The target is a bacterial 4-vinyl reductase (4VR) domain-containing protein, possibly just one domain of it.

Target sequence: MADPRDMILGEIQVAASKAMGSSAGAMMRQAGLKASHKIWPELPAGLSVEEAGKIMREGISGIKGFGSFSACEEDGLVKIAFSDCYFASLSADSGQPCGQQPICYFGFGLVEETLARLTGKRTKVELISRDEANGVCHETATPR

Starting nanobody, numbered sequentially along the chain: EVQLVESGGGLVQAGGSLRLSCVASGITDDYDFLAWYRQPPGNERDWVATIDWYDEYYADSVKGRFTVSRDNAKNTLYLQMNSLEPEDTATYYCWDVDPDIWGQGTLVTVSS

Co-folded model of the target and the binder:
Amino acid sequence: MADPRDMILGEIQVAASKAMGSSAGAMMRQAGLKASHKIWPELPAGLSVEEAGKIMREGISGIKGFGSFSACEEDGLVKIAFSDCYFASLSADSGQPCGQQPICYFGFGLVEETLARLTGKRTKVELISRDEANGVCHETATPR
Amino acid sequence: EVQLVESGGGLVQAGGSLRLSCVASGITDDYDFLAWYRQPPGNERDWVATIDWYDEYYADSVKGRFTVSRDNAKNTLYLQMNSLEPEDTATYYCWDVDPDIWGQGTLVTVSS
């Protein structure tokens, strides 16, 4: 019934939190940064947020079951929606709210690094809210 | 190749302060995840503090007393330790997650 890989990732996340406390998320963020280079060995540079968002949406959609990504820029703020996140099932098993688990930082790091590579601008991704009914995480990327 | 060298340990009275340094050779970019761990005598290594590109993270036992920081121009990680307690006595190590290396450690002894 449950996907064994989801159970394995859940136990790894718990073990990381016990060993590293609050810095478990920082490690997951770094893993996400490295994953950007594995998913996209080469990327164009100097793109707008909208152009970058299209490339990221296509690349992420090519990873079966990972989720759906969109980004746009409004009033100088990059707004992100991430839908049907692969990690959402871990929230149901753990009892912890989605978007607050260390593994969520993997996704933040992936987006942060990929945006920086595509646009040339380093940003920090933060969760703003989670729409549980529709399975959507609303995030922002702000300059750093 | 990357090497990490800690310094700044020593004997200090409770309530005192020390600043530890970890000098890195070969660290070249902004995404390095760097951490301080400590090993009390006869015990396992415990996580103390982490710094990455975006944030600083601290163990509950050191929050408000310790500050991690980084000087990229000198490739140096710092741990400022204030209000030291005898329980802080340990060998302190810095760690770079990639390429997964540790320093040799610097001993901090806090006397009552």
């Amino acid at each position: 019934m449950a996907d064994p890989r989801d159970m394995i990732l859940g136990e790894i996340q718990v073990a990381a939190s016990k060993a590293m406390g609050s810095s478990a998320g920082a490690m997951m963020r770094q893993a996400g940064l490295k994953a950007s280079h594995k998913i996209w060995p080469e990327l164009p540079a100097g793109l707008s947020v909208e152009e970058a968002g299209k490339i990221m949406r296509e690349g992420i959609s090519g990873i079966k079951g990972f989720g759906s990504f969109s980004a746009c820029e409004e009033d100088g703020l990059v707004k992100i929606a991430f839908s049907d996140c692969y990690f959402a099932s871990l929230s149901a098993d753990s009892g912890q709210p989605c978007g607050q688990q260390p593994i969520c930082y993997f996704g933040f790091g992936l987006v942060e690094e990929t945006l920086a590579r595509l646009t040339g601008k380093r940003t920090k991704v933060e969760l703003i809210s989670r729409d549980e009914a529709n399975g959507v995480c609303h995030e922002t990327a702000t300059p750093r | 190749e990357v090497q990490l060298v800690e310094s700044g340990g020593g004997l200090v009275q409770a309530g005192g302060s020390l600043r530890l340094s970890c000098v890195a050779s070969g660290i070249t970019d902004d995404y390095d995840f760097l951490a301080w761990y400590r090993q009390p005598p006869g015990n396992e290594r415990d996580w103390v503090a982490t710094i990455d590109w975006y944030d600083e993270y601290y163990a509950d036992s050191v929050k408000g007393r310790f500050t991690v920081s980084r000087d990229n121009a000198k490739n140096t990680l710092y741990l400022q330790m204030n209000s030291l307690e005898p329980e802080d006595t340990a060998t302190y190590y810095c760690w770079d997650v990639d390429p997964d290396i540790w320093g040799q450690g610097t001993l901090v002894t806090v006397s009552s």

All structures and effects described here come from computer prediction, and none has been confirmed by experiment.

Trial 1 makes the substitution Asp98→Tyr in the binder's CDR3, and the predicted effect is negative. Neither the starting design nor this variant settles into a reliable position on the target, so contacts cannot explain why trading a charge for a ring costs something. The starting design remains the running best.

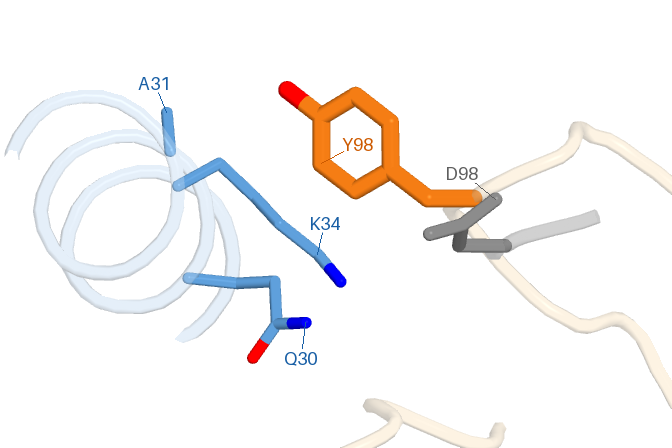
Asp98→Tyr near target Gln30, Ala31 and Lys34, with the old side chain in gray, the new one in orange and target residues in blue. Dashes in these pictures mark polar contacts in a single prediction; the discussion ignores those that don't recur across predictions.

Trial 2 combines Phe33→His in CDR1 with Thr50→Asn in CDR2, and it underperforms in silico. Both substitutions make the binder's surface more polar, but its placement is still uncertain and their effects cannot be separated. Neither is kept.

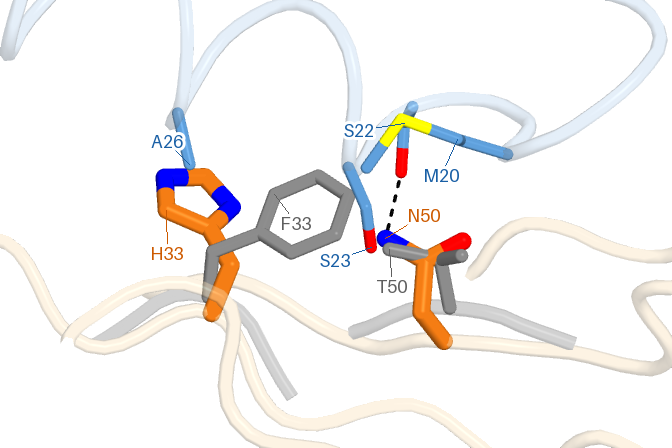
Phe33→His and Thr50→Asn near target Met20, Ser22, Ser23 and Ala26, with the old binder laid onto the new pose.

With Phe33→Gly in trial 3, predicted affinity decreases. Glycine removes the hydrophobic side chain altogether and loosens the backbone, though without a trustworthy complex neither can be named as the cause. Phe33 stays.

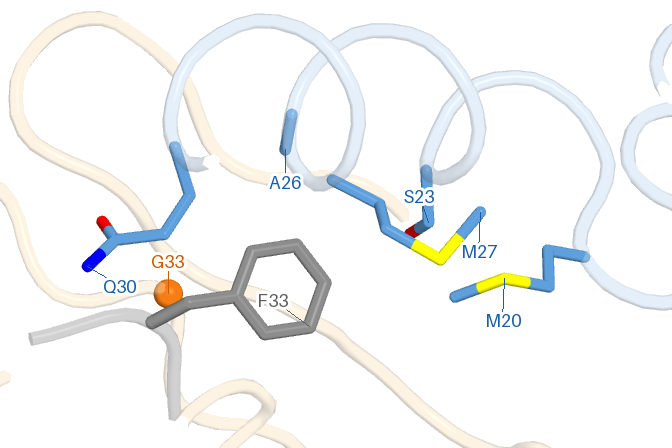
Phe33→Gly beside target Met20, Ser23, Ala26, Met27 and Gln30.

Trial 4 tries Tyr54→Trp in CDR2, and computed binding goes up. The binder now takes a well-defined position, with Trp54 lying against target Arg29, Glu112, Arg122, Thr123, Lys124 and Arg144 and forming a hydrogen bond to Glu112. A broad indole ring plausibly suits this patch because arginine and lysine offer long carbon stems and positive charges that sit well against an aromatic face. This design becomes the running best.

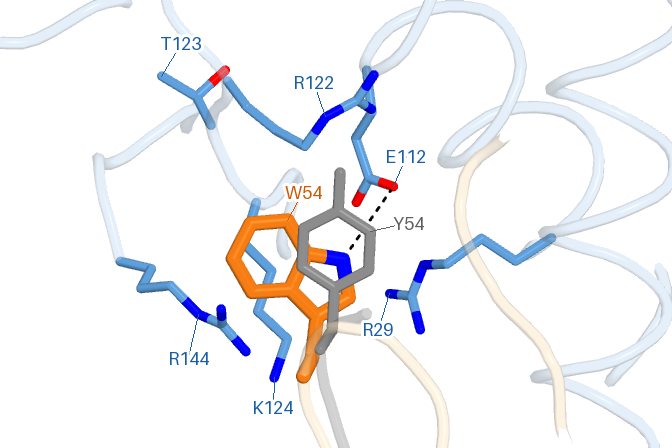
Tyr54→Trp among target Arg29, Glu112, Arg122, Thr123, Lys124 and Arg144.

Trial 5 pairs Tyr31→Trp in CDR1 with Asp52→Asn in CDR2 and ranks worse. Binder Tyr31 rests on target Leu33, whereas the tryptophan finds no lasting partner. Neutral Asn52 gives up the aspartate's salt bridge to target Arg29 and only grazes Ala26. Binder Trp54 also loses its hydrogen bond to Glu112, although Trp95 gains contact with target Met27. Either substitution could be responsible, and both are dropped.

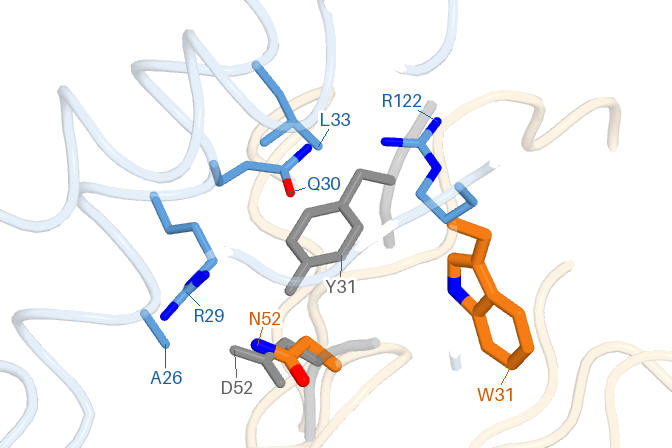
Asp52→Asn and Tyr31→Trp with target Ala26, Arg29, Gln30, Leu33 and Arg122.

In trial 6, Asp32→Glu in CDR1 and Tyr57→Val in CDR2 have a strongly negative predicted effect. Beforehand, Asp32 only brushes target Gln30, while Tyr57 covers target Ser23 and Ala26; afterwards the binder cannot be placed reliably. A short valine may fail to cover those small residues as a flat ring does, but the longer glutamate could also contribute. The running best is unchanged.

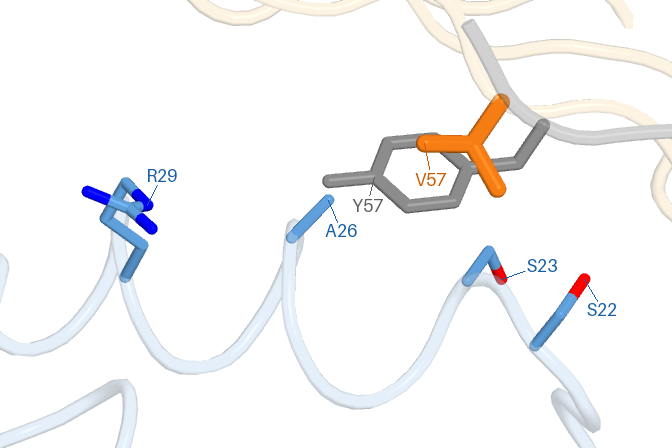
Tyr57→Val beside target Ser22, Ser23, Ala26 and Arg29.

Trial 7 introduces Tyr31→Ile and Phe33→Ala, and predicted affinity decreases sharply. In the running best, Tyr31 meets target Leu33, and Phe33 sits against target Met20, Ala26, Met27 and Gln30. The variant has no dependable binding geometry. Alanine probably leaves that largely hydrophobic patch unfilled, although the isoleucine's share is unknown. The pair is discarded.

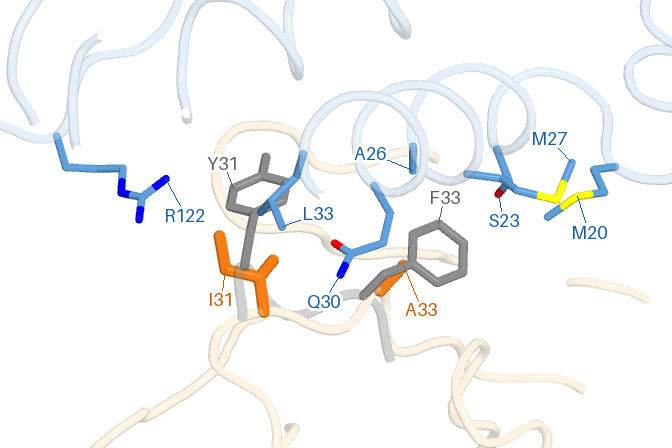
Phe33→Ala and Tyr31→Ile with target Met20, Ser23, Ala26, Met27, Gln30, Leu33 and Arg122.

Trial 8, Phe33→Leu, outperforms the running best in silico. Leucine touches the same four target residues as phenylalanine, so the patch evidently does not require a ring, and a compact, branched side chain may fit better between the two methionines. Elsewhere, binder Asp32 gains a hydrogen bond to target Gln30, while Trp54 loses both its contact and its hydrogen bond with Glu112. Leu33 is carried forward.

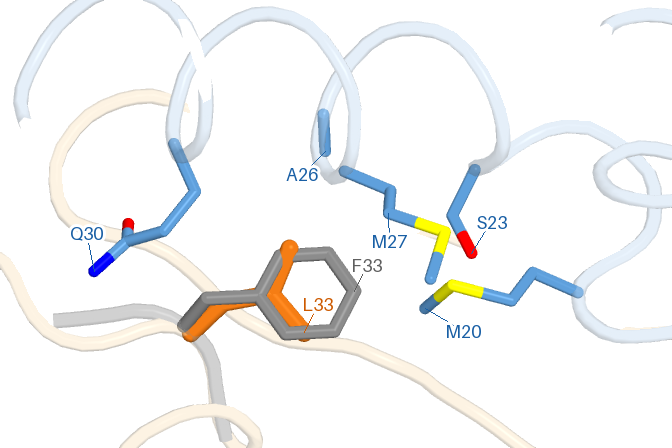
Phe33→Leu against target Met20, Ser23, Ala26, Met27 and Gln30.

Trial 9 makes Trp54→Tyr and Tyr57→Phe, and computed binding goes down steeply. Phe57 retains the contacts with target Ser23 and Ala26. Tyr54 loses target Thr123 but reaches Glu112 and forms a hydrogen bond to Arg122, and binder Asp55 gains a salt bridge to Arg29. Meanwhile, binder Asp32 loses its bond to Gln30 and binder Leu33 slips off Met20. New polar contacts clearly do not guarantee a better prediction. Trial 4 suggests that the smaller ring at 54 is costly, though the missing hydroxyl at 57 may matter too. Neither substitution is kept.

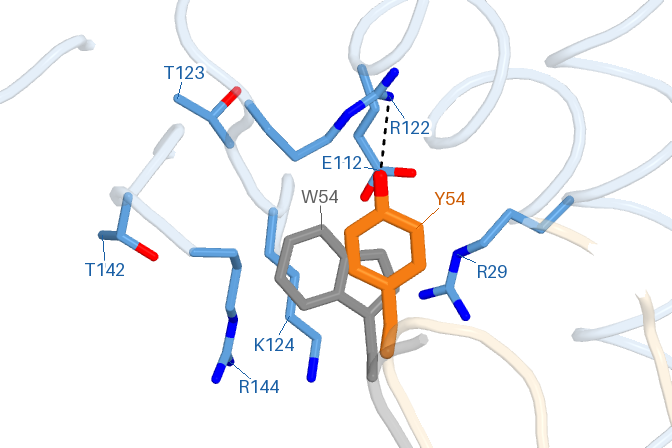
Trp54→Tyr among target Arg29, Glu112, Arg122, Thr123, Lys124, Thr142 and Arg144.

With Tyr31→Asn and Tyr57→Leu, trial 10 ranks far worse. Tyr31, which by now leans on target Arg122, and Tyr57, over Ser23 and Ala26, both give up their rings, and the complex becomes ill-defined. This echoes trial 6, but position 57 again changes in company, so its need for a ring is only an inference. Both tyrosines stay.

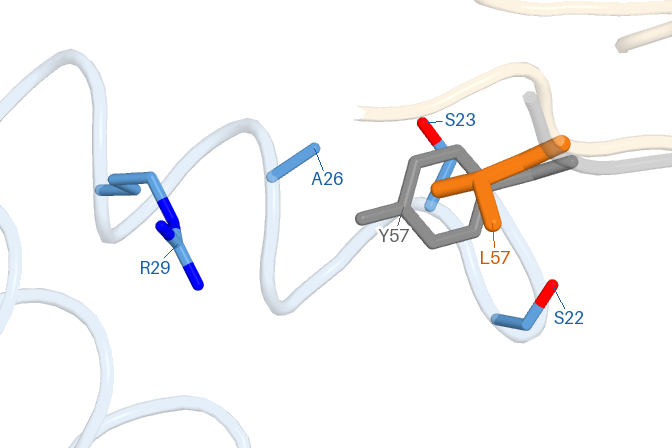
Tyr57→Leu beside target Ser22, Ser23, Ala26 and Arg29.

Trial 11 tests Tyr31→Trp alone, and the predicted effect is negative. The tyrosine's contact with target Arg122 disappears, and the bulkier tryptophan makes no stable replacement. Binder Leu33 and Trp95 lose target Met20, and Trp53 loses Arg144. Asp52 gains contact with Ala26 and Trp54 regains its bond to Glu112, apparently too little to offset a shifted interface. The substitution is rejected.

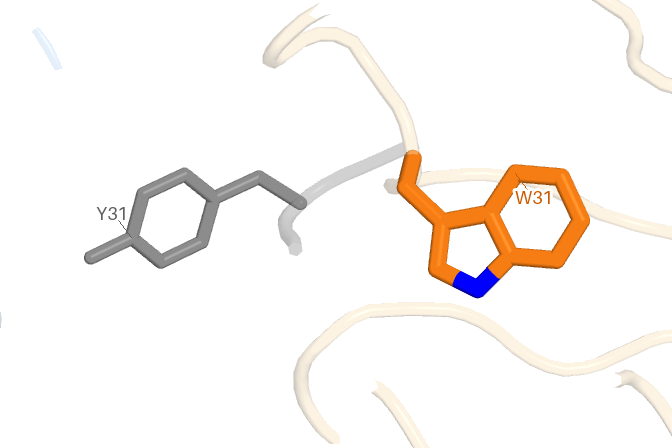
Tyr31→Trp, with the old binder laid onto the new pose and no target residue close enough to be drawn.

In trial 12, Leu33→Ser causes a large decrease in predicted affinity. The leucine's contacts with target Met20, Ala26, Met27 and Gln30 give way to a complex with no credible arrangement. This lone substitution is good evidence that a small polar side chain cannot serve the methionine patch. The binder keeps Leu33.

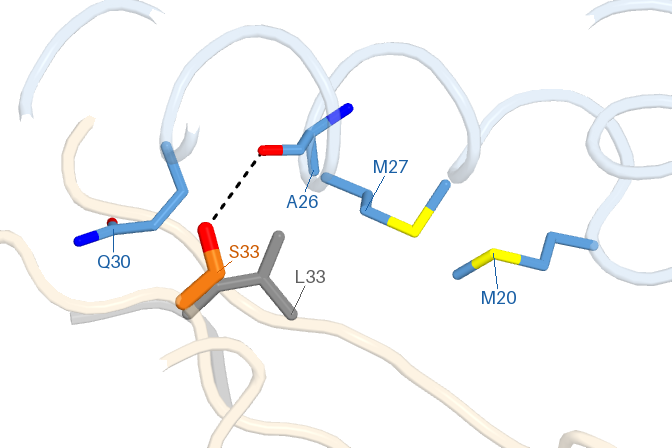
Leu33→Ser facing target Met20, Ala26, Met27 and Gln30.

Trial 13 joins Leu33→Met to Asp52→Asn and underperforms badly in silico. Methionine still meets target Met20, Ala26 and Met27 but misses Gln30. Asn52 again forfeits the salt bridge to Arg29 and makes only a glancing contact with Ala26, while binder Tyr31 gains a hydrogen bond to Arg122. Lost charge pairing and a poorer fit at 33 are both plausible causes, and neither substitution is retained.

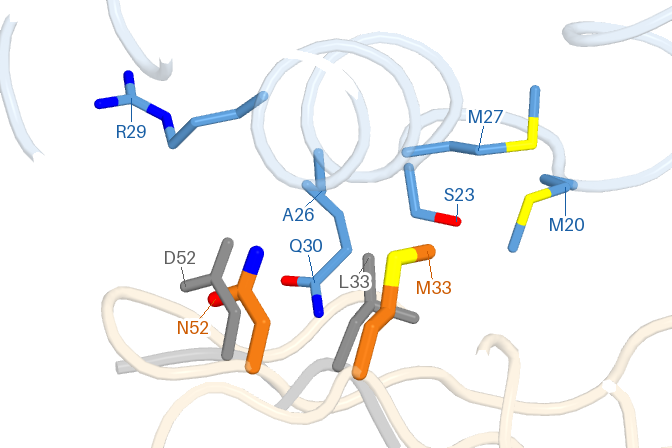
Leu33→Met and Asp52→Asn with target Met20, Ser23, Ala26, Met27, Arg29 and Gln30.

Trial 14 brings Trp53→Tyr in CDR2 and Val97→Phe in CDR3, and predicted affinity increases. Where Trp53 touches only target Arg144, Tyr53 also reaches Arg122 and adds a backbone hydrogen bond with Arg144. Val97 has no consistent target contact, but the longer Phe97 reaches Met27 and Gln30, extending the hydrophobic cover beside binder Leu33. Binder Asp32 loses its bond to Gln30. Either substitution could supply the gain, and both enter the running best.

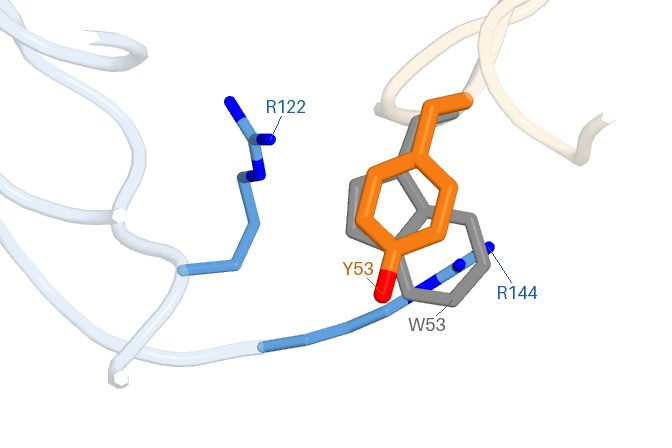
Trp53→Tyr beside target Arg122 and Arg144.

Trial 15, with Tyr31→Val in CDR1 and Asp100→Asn in CDR3, ranks better. Val31 preserves the backbone hydrogen bond with target Gln30 and the contact with Arg122, and adds target Leu33, a natural partner for a small hydrophobic side chain. Position 100 makes no persistent contact in either form. The contacts point toward the valine, but removing a negative charge could also help. Both substitutions are carried forward.

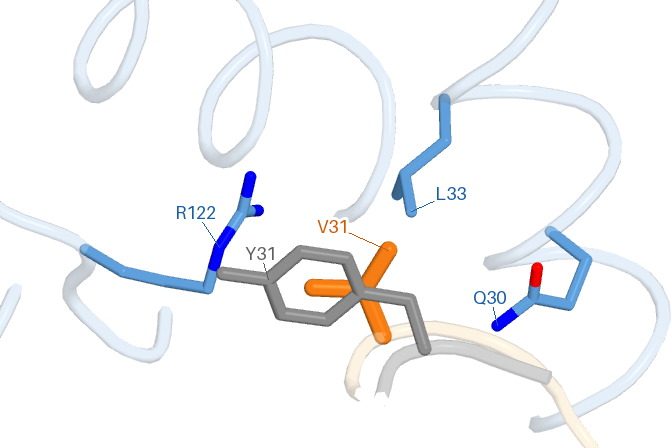
Tyr31→Val with target Gln30, Leu33 and Arg122.

Trial 16 makes Val31→Leu, and computed binding is essentially unchanged. Leucine keeps the backbone bond with target Gln30 and the contact with Arg122 but loses target Leu33, which suggests that this particular contact is dispensable. Val31 stays in the running best.

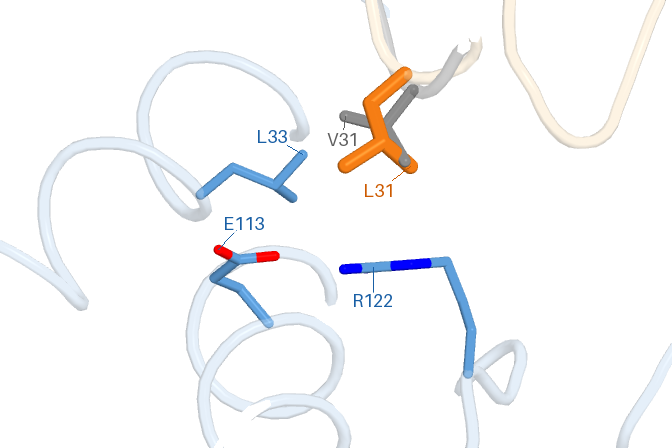
Val31→Leu near target Leu33, Glu113 and Arg122.

In trial 17, Val31→Leu comes with Pro99→Asp in CDR3, and the predicted effect is neutral. Leu31 behaves as before, and neither residue at 99 holds a contact with the target. Neighboring binder Asp98 exchanges its salt bridge to target Lys34 for a hydrogen bond to Gln30, at no evident net cost. Neither substitution is adopted.

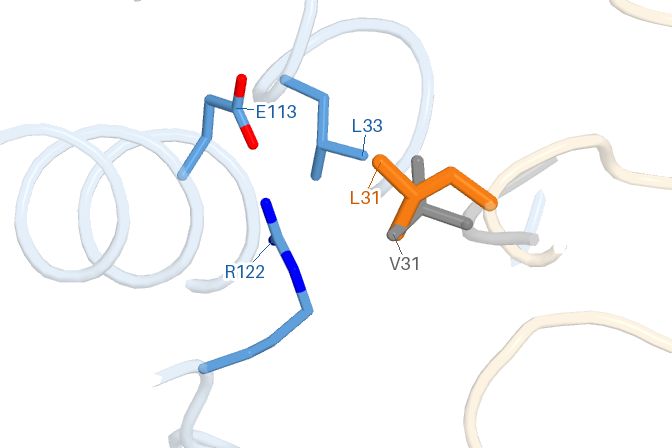
Val31→Leu alongside target Leu33, Glu113 and Arg122.

The best design overall is that of trial 15, which carries Tyr31→Val, Phe33→Leu, Trp53→Tyr, Tyr54→Trp, Val97→Phe and Asp100→Asn. It ranks far better than the start and has a confidently predicted interface.

Final sequence: EVQLVESGGGLVQAGGSLRLSCVASGITDDVDLLAWYRQPPGNERDWVATIDYWDEYYADSVKGRFTVSRDNAKNTLYLQMNSLEPEDTATYYCWDFDPNIWGQGTLVTVSS

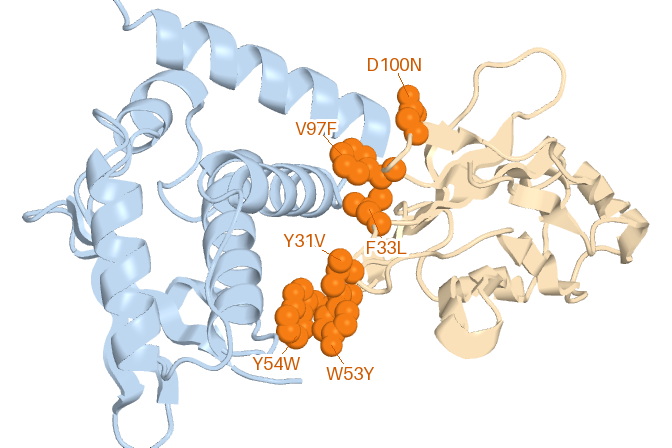
The whole final complex, with the target in pale blue, the binder in pale orange and side chains that differ from the start as orange spheres.

Against this target, the predictions favor covering two patches. The first, around target Met20, Ala26, Met27 and Gln30, takes a medium-sized hydrophobic residue at binder position 33, with leucine the best tried, flanked by Trp95 and Phe97. The second, rich in positive charge, takes aromatic rings: binder Trp54 among target Arg29, Arg122, Lys124 and Arg144, with a hydrogen bond to Glu112 in the final model, and Tyr53 beside Arg122 and Arg144.

Around these, the predictions favor valine or leucine at binder position 31 and Tyr57 over target Ser23 and Ala26. Binder Asp55 and Asp98 form salt bridges to target Lys124 and Lys34, while Tyr37, Trp47 and Thr50, none of them tested alone, hold the target's stretch from Ala19 to Ser23. The clearest things to avoid are a tiny or polar residue at binder position 33 and tryptophan at 31. Neutralizing Asp52 or replacing Tyr57 also looks unfavorable in the predictions, although that evidence comes only from paired substitutions.